# Fitting a minibinder to a Phytophthora RXLR effector

A tyrosine sits among the nonpolar side chains of a helical patch, offering a binder both a ring to lean on and a hydroxyl for hydrogen bonds. It belongs to the target, an RXLR effector family protein from Phytophthora infestans. All structures and binding outcomes here are computed predictions, not laboratory measurements.

Target sequence: MLQAFKTVYGERALASLLYEAKGKLDPKKTAETLKSELYAEWFERRISERNFFSGAFNIQRSQATAVDKRIRGEYVNVAFQKHKLKKEATTLGIAV

Starting binder, 64 residues: MLDHSKFSKEDKYLFALIAFAVAGDKGRLDRLQKLGPDAVTDEDMDFAQRYIDEFVRKFEKENQ

Predicted complex (target, then binder):
């Protein structure tokens, strides 16, 4: 499902859709799981705060809306936690 | 236009739930949440696709 949506509509529209839906569904069936999968893909692609708008959304920083900036902020927090866990696992000799 | 014909039953269900939630179609949303993935019809998928296309069209207009 996510790959089909990304191919037809793009990642920016997908992220906005999941952001809009996240508060309107039952938690078990929520957009949160799909949003987490999208953020994990961005993390594996090494998307950072600096390259977020060009890298994930294919827009210039000047084109970013308030919603775009909120999604970037959420992702940056998630990416920070993933880096922290990866660093801790490397210190313990556990691959992540 | 998505090719949702190849979606799994669970992916069709999630697609429809998301579409109905975003569109505010509480009747269709509540029905599917009550009945589960097996209750998804071709009509549900047609409405869901229309709702997603409308969301994306509005999104693109507002963010040009």
């Amino acid at each position: 499902m996510l790959q089909a949506f990304k191919t037809v509509y793009g990642e920016r529209a997908l992220a906005s859709l999941l952001y809009e839906a996240k508060g309107k569904l039952d938690p078990k069936k929520t957009a949160e799981t799909l949003k987490s999968e999208l953020y994990a893909e961005w993390f594996e692609r090494r998307i950072s705060e600096r390259n977020f708008f060009s890298g994930a959304f294919n827009i210039q920083r000047s084109q970013a809306t308030a919603v775009d900036k909120r999604i970037r902020g959420e992702y940056v927090n998630v990416a920070f936690q993933k880096h922290k866990l990866k660093k801790e696992a490397t210190t313990l000799g556990i691959a992540v | 236009m998505l090719d949702h014909s190849k979606f799994s039953k669970e992916d069709k269900y999630l697609f429809a739930l998301i579409a109905f939630a975003v569109a505010g179609d509480k009747g269709r949303l509540d029905r599917l949440q009550k009945l589960g993935p097996d209750a998804v019809t071709d009509e549900d998928m047609d409405f869901a696709q229309r709702y997603i296309d409308e969301f994306v069209r509005k999104f693109e207009k507002e963010n040009q």

That tyrosine, target Tyr9, meets the binder's opening loop and helix 3, while binder helices 1 and 3 share target Leu17. Replacements always refer to the binder. Each mutant is made from and compared with the current lead, initially the starting design.

## 1. L17F+I18T

In helix 1, binder Leu17 grazes target Leu25, and Ile18 rests against target Leu17. What does L17F+I18T do?

The model rates this mutant less likely to bind and cannot place it reliably. Threonine may be too polar beside a leucine, though the larger phenylalanine could also interfere.

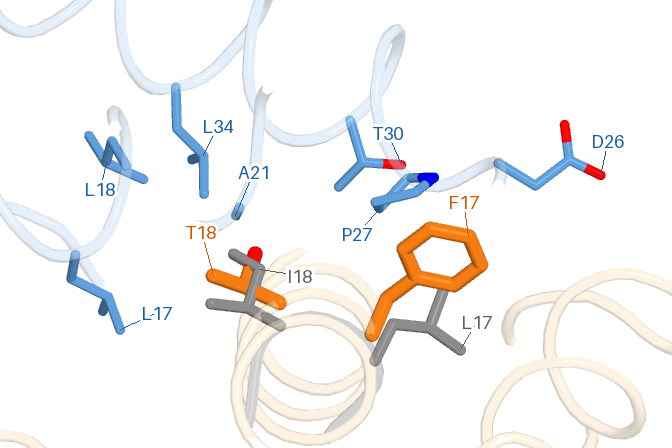
I18T and L17F near target Leu17, Leu18 and Thr30, with old side chains gray, new ones orange and target residues blue. Throughout, dashed lines are the polar contacts of just the one model drawn; the discussion ignores those that don't recur across predictions.

## 2. F15A+F59V+N63Y

Binder Phe15 touches target Met1. In helix 3, Phe59 covers target Arg12, Ala13 and Ser16, and Asn63 hydrogen-bonds to that arginine. How does F15A+F59V+N63Y fare?

Its predicted chance of binding is about the same, so the current lead stays. Ala15 skims the surface, Val59 keeps target Ser16, and Tyr63 meets target Gln63. New packing elsewhere may offset the losses.

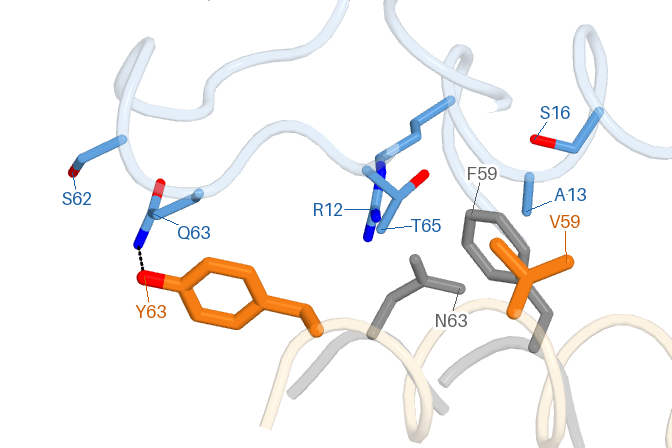
N63Y and F59V near target Arg12, Ser16 and Gln63.

## 3. L2P+F7I+F59Y

In the binder's opening loop, Leu2 contacts target Ala4, Phe5, Val8 and Tyr9, and Phe7 contacts target Met1 and Ala4. What follows from L2P+F7I+F59Y, which also alters the ring beside target Arg12?

Binding becomes far less likely by the model, with no dependable pose. Proline may distort the loop, but its effect is not isolated.

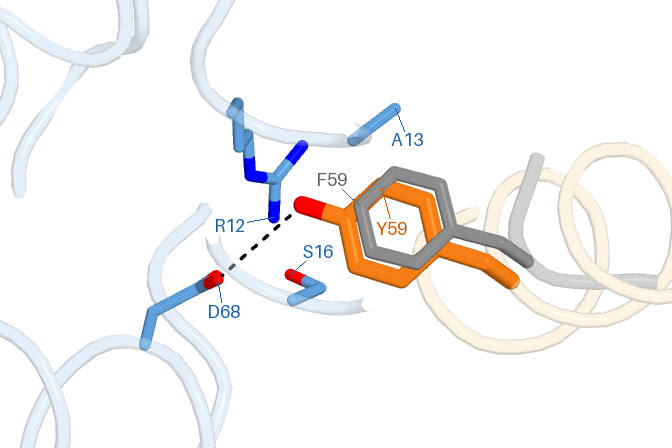
F59Y near target Arg12, Ala13 and Ser16.

## 4. L2F+L17W+N63Y

Binder Leu2, Leu17 and Asn63 lie by target Phe5, Leu25 and Arg12, respectively. What if L2F+L17W+N63Y makes all three aromatic?

The mutant is predicted less likely to bind. Its placement is uncertain, so crowding by the rings is only a guess.

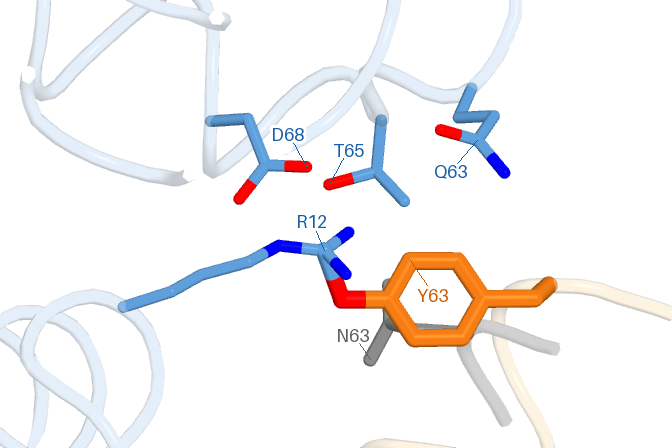
N63Y near target Arg12, Gln63 and Thr65.

## 5. F7Y+I18L

Binder Phe7 touches target Met1 and Ala4, and Ile18 touches target Leu17. How does the model respond to F7Y+I18L?

It finds binding less likely and settles on no pose. An added hydroxyl or a shifted branch may be enough to disturb nonpolar packing.

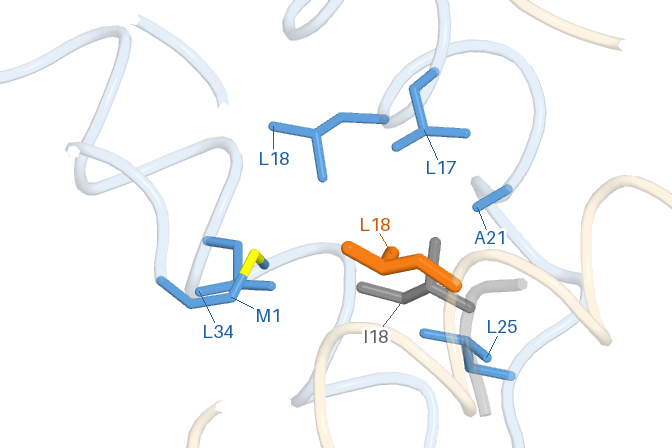
I18L near target Leu17, Leu18 and Leu34.

## 6. V22L+L35E

Binder Val22 meets target Leu17, Glu20 and Ala21, while Leu35 in helix 2 has no lasting partner. What comes of V22L+L35E?

Modelled binding is about as likely as before, and the starting design remains the current lead. Leu22 keeps the same neighbors, suggesting room for an extra carbon, and Glu35 stays off the interface.

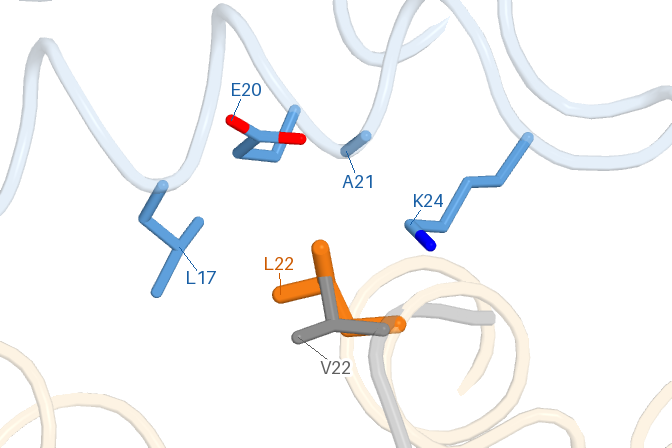
V22L near target Leu17, Glu20 and Ala21.

## 7. L2Y+A21V+F59V

Binder Leu2 covers the patch around target Val8, Ala21 meets target Lys24 and Leu25, and Phe59 lies over target Arg12, Ala13 and Ser16. What does L2Y+A21V+F59V do?

This mutant is far more likely to bind, by the model, and becomes the current lead. Tyr2 rests on target Val8, Val21 reaches target Asp26, and Val59 makes little contact. Helix 1 trades target Met1 for target Leu2, Phe5 and Tyr9. The binder appears to reseat itself, though no single replacement can claim the gain.

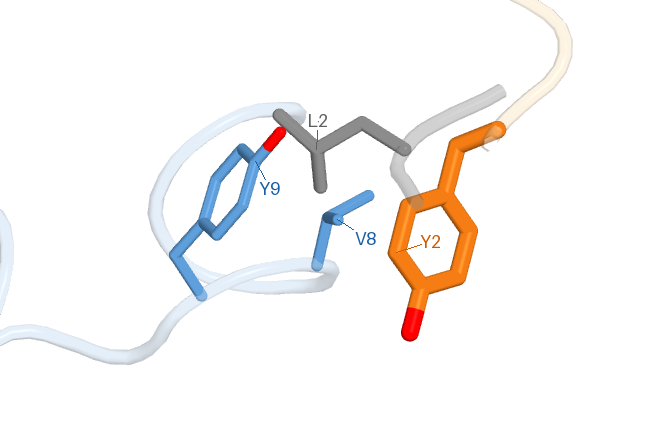
L2Y near target Val8 and Tyr9, with the old binder laid onto the new pose.

## 8. F7V+Q49R

Binder Phe7 now touches target Ala4 and Val8, and Gln49 in helix 3 brushes target Tyr9. What about F7V+Q49R?

The model judges binding more likely, and both replacements join the current lead. Val7 keeps target Ala4, and Arg49 still only brushes the tyrosine. These contacts do not explain the gain.

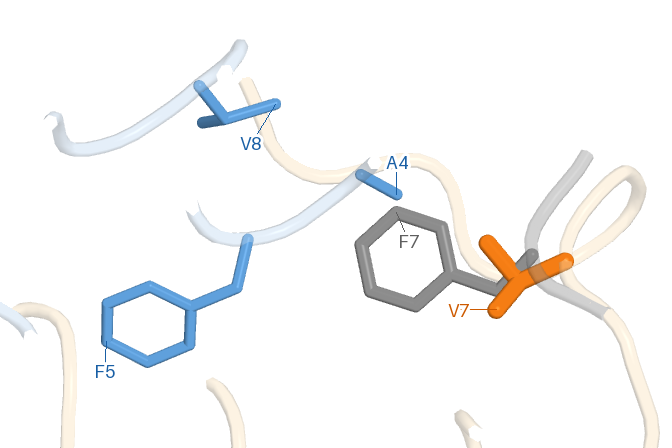
F7V near target Ala4, Phe5 and Val8.

## 9. Y2L+V21A

Binder Tyr2 now spans target Ala4, Val8 and Tyr9, and Val21 meets target Ala21 and Asp26. What if Y2L+V21A restores the original residues?

Predicted binding becomes far less likely. Leu2 keeps only target Ala4, position 21 returns to target Lys24 and Leu25, and binder Asp11 loses its hydrogen bonds to the target backbone. One or both larger residues probably support the new seating.

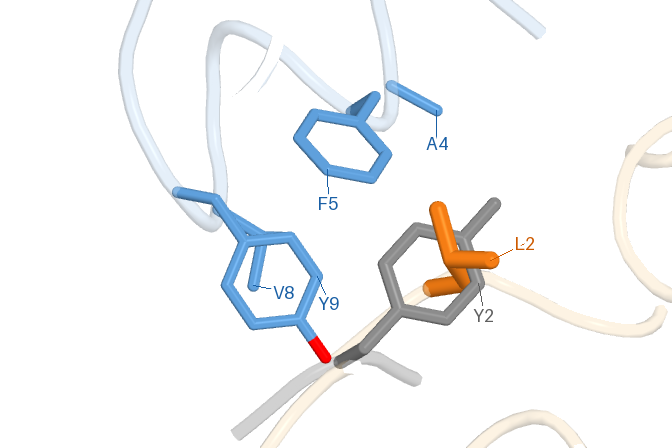
Y2L near target Ala4, Val8 and Tyr9.

## 10. L17I+Q33R+V59P

Binder Leu17 touches target Thr30, Gln33 in helix 2 holds target Lys28 through packing and a backbone hydrogen bond, and Val59 grazes target Arg12 and Ser16. How does L17I+Q33R+V59P fare?

It is far less likely to bind in the model, which yields no trustworthy pose. Proline may disrupt helix 3, and arginine may repel the lysine.

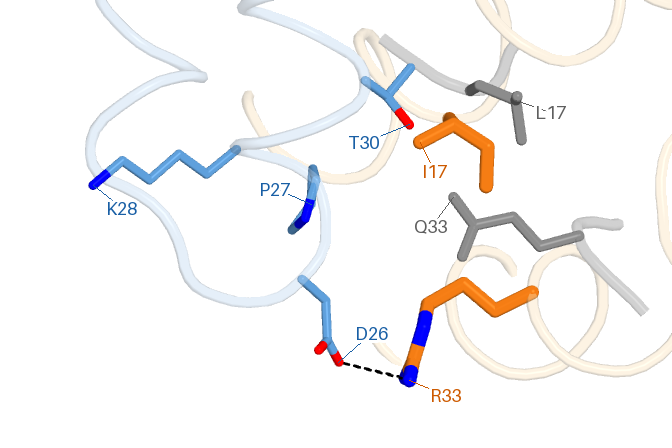
Q33R and L17I near target Lys28 and Thr30.

## 11. Y2W+F55Y

Binder Tyr2 reaches target Tyr9, and Phe55 in helix 3 lies across target Ser16, Leu17 and Glu20. What does Y2W+F55Y change?

By the model, binding is less likely. Tyr55 hydrogen-bonds to target Ser16 but leaves Glu20, and Trp2 loses target Tyr9. The new bonds apparently fail to repay the lost packing.

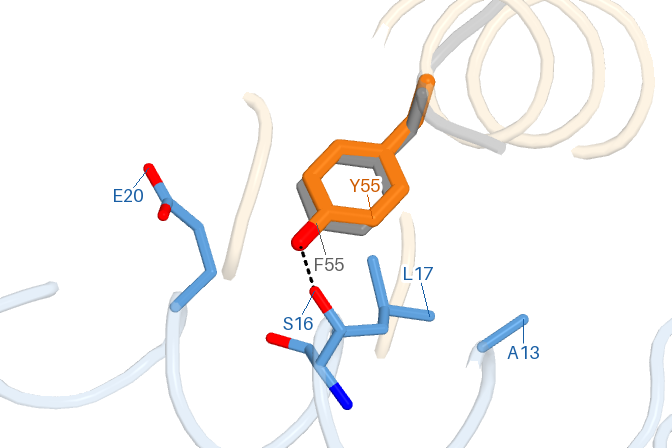
F55Y near target Ser16, Leu17 and Glu20.

## 12. M1L+D11N+L14M

Binder Met1 grazes target Val8. In helix 1, Asp11 hydrogen-bonds to the backbone of target Leu2 and Gln3, and Leu14 contacts target Leu2 and Leu34. What follows from M1L+D11N+L14M?

The mutant comes out far less likely to bind, with no reliable predicted pose. Neutral asparagine may hold backbone NH groups less well than aspartate, although the other replacements could contribute.

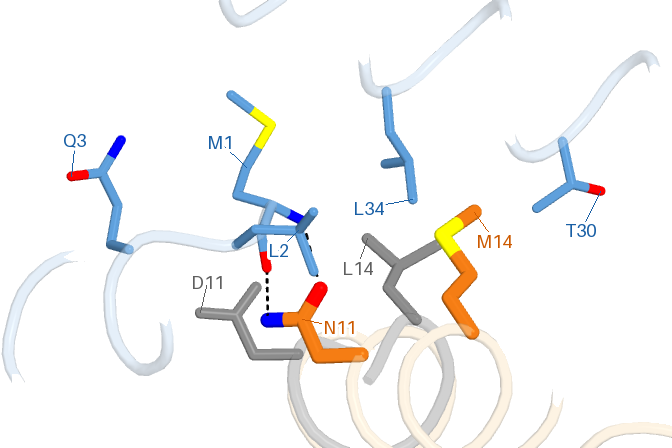
L14M and D11N near target Leu2, Gln3 and Leu34.

## 13. Q33L+E54S

Binder Gln33 engages target Lys28, while Glu54 in helix 3 has no regular target partner. What is the effect of Q33L+E54S?

The model considers binding far less likely. Leu33 disengages, and binder Lys26 loses target Leu25, suggesting that helix 2 loosens from the target loop. Serine might also weaken helix 3.

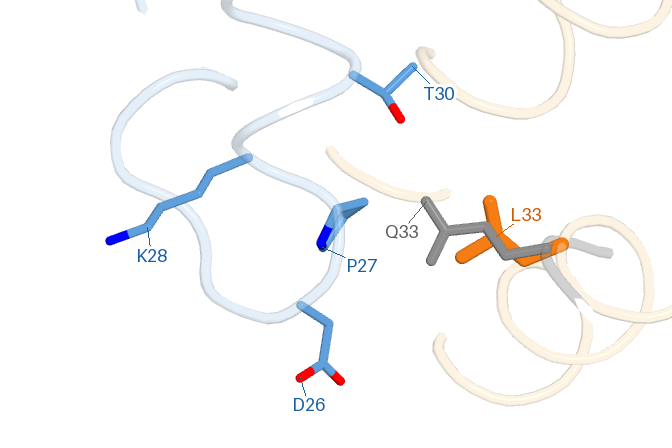
Q33L near target Pro27 and Lys28.

## 14. Y2L+Q33A+V59Y

Binder Tyr2 covers target Ala4, Val8 and Tyr9, Gln33 holds target Lys28, and Val59 skims target Arg12 and Ser16. Where does Y2L+Q33A+V59Y land?

It is less likely to bind, according to the model. Tyr59 hydrogen-bonds to target Arg12, Ser16 and Asp68, but binder Leu2 loses steady contact and Ala33 keeps only the packing against the lysine. The losses seem to outweigh the added bonds.

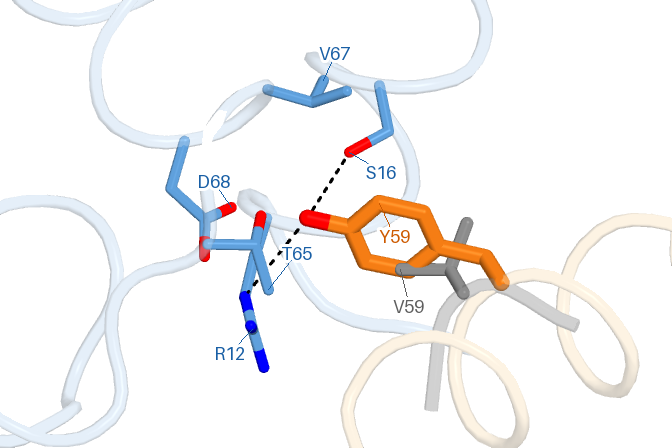
V59Y near target Arg12, Ser16 and Asp68.

## 15. Y2K+L17E+F55M

Binder Tyr2, Leu17 and Phe55 sit against target Val8, Thr30 and Leu17, respectively. What happens with Y2K+L17E+F55M?

Binding is computed to be far less likely. Glu17 hydrogen-bonds to target Thr30, but Lys2 finds no steady partner, Met55 loses target Ser16, and binder Asp11 releases the target backbone. Lysine probably suits the nonpolar patch poorly.

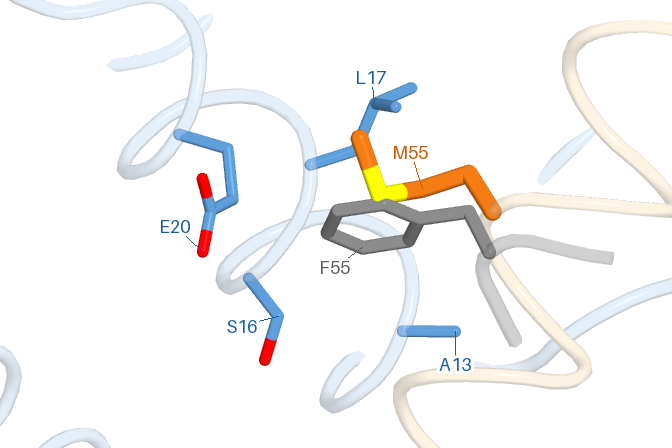
F55M near target Ser16, Leu17 and Glu20.

## 16. V7P+E62S

Binder Val7 touches target Ala4, and Glu62, late in helix 3, brushes target Thr65. What does V7P+E62S do?

It leaves the design far less likely to bind, by the model, and without a clear pose. Proline may bend the opening loop unfavorably, but there are no contacts to confirm this.

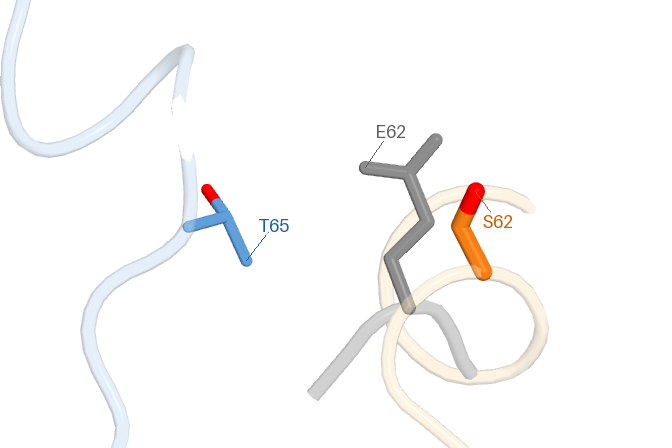
E62S near target Thr65.

## 17. V21A+Q33E+I52V

Binder Val21 meets target Ala21 and Asp26, Gln33 meets target Lys28, and Ile52 in helix 3 nestles among target Phe5, Tyr9 and Leu17. How does V21A+Q33E+I52V compare?

The model makes it far less likely to bind and cannot seat it with confidence. Trimming two nonpolar side chains may leave gaps that any attraction between glutamate and lysine cannot offset.

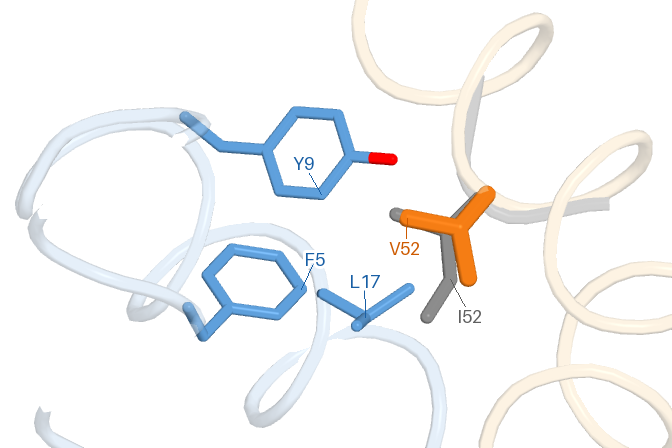
I52V near target Phe5, Tyr9 and Leu17.

## 18. Y2F+V7A+R49H

Binder Tyr2 spans target Ala4, Val8 and Tyr9, with Val7 sharing the alanine and Arg49 grazing the target's tyrosine. What results from Y2F+V7A+R49H?

Binding is predicted to be far less likely. Phe2 shifts to target Ala4 and Phe5, while Ala7 and His49 make no lasting contact. The hydroxyl may help position the ring, though the shorter residue 7 could matter as much.

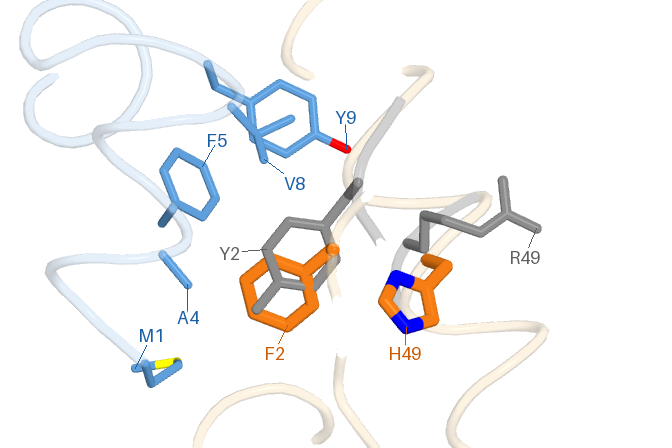
Y2F and R49H near target Ala4, Phe5 and Tyr9.

## 19. L29T+I52M

Binder Leu29 in helix 2 lightly touches target Leu25 and Pro27, and Ile52 bridges target Phe5, Tyr9 and Leu17. What about L29T+I52M?

This mutant is far less likely to bind by the model, and its pose is unresolved. The site may need isoleucine's particular shape, which would also fit the valine result, but neither replacement is tested alone.

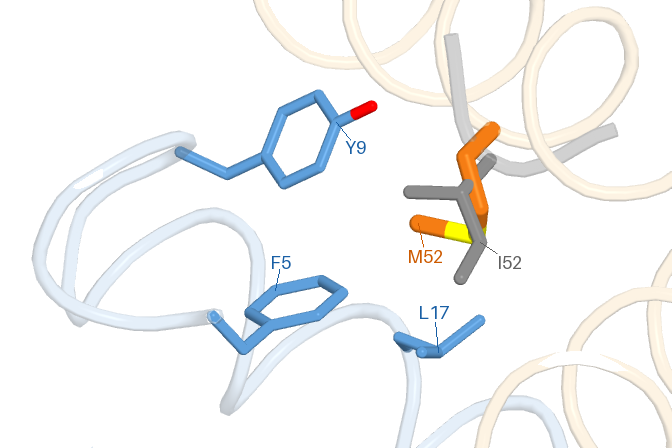
I52M near target Phe5, Tyr9 and Leu17.

## What the target asks of a binder

The best design is mutant 8, which carries L2Y+F7V+A21V+Q49R+F59V. It has a confidently predicted interface and is far more likely to bind than the start, by the model.

Final sequence: MYDHSKVSKEDKYLFALIAFVVAGDKGRLDRLQKLGPDAVTDEDMDFARRYIDEFVRKVEKENQ

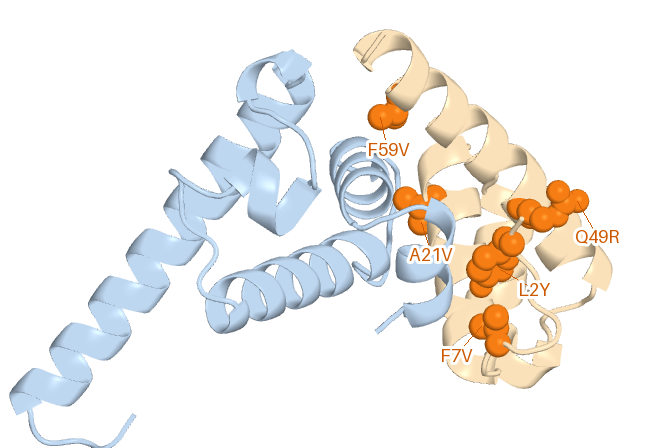
The final complex, with the target pale blue, the binder pale orange and side chains that differ from the start as orange spheres.

The predictions favor nonpolar cover for target Phe5, Tyr9 and Leu17, supplied by binder Phe15, Ile18, Val22, Ile52, Phe55 and Val56. Around this core they favor tyrosine at binder position 2 and compact valines at 7 and 21, all gained in combinations. Binder Arg49 and Val59 accompany those gains but make little contact.

Polar anchors complete the modelled interface: binder Asp11 bonds to the backbone of target Leu2 and Gln3, binder Gln33 holds target Lys28, and binder Asp53, never varied, bonds to target Tyr9.

The predictions disfavor combinations that put proline in the opening loop or helix 3, reshape binder Ile18 or Ile52, replace binder Tyr2, Asp11 or Gln33, or gain hydrogen bonds at the expense of nonpolar packing.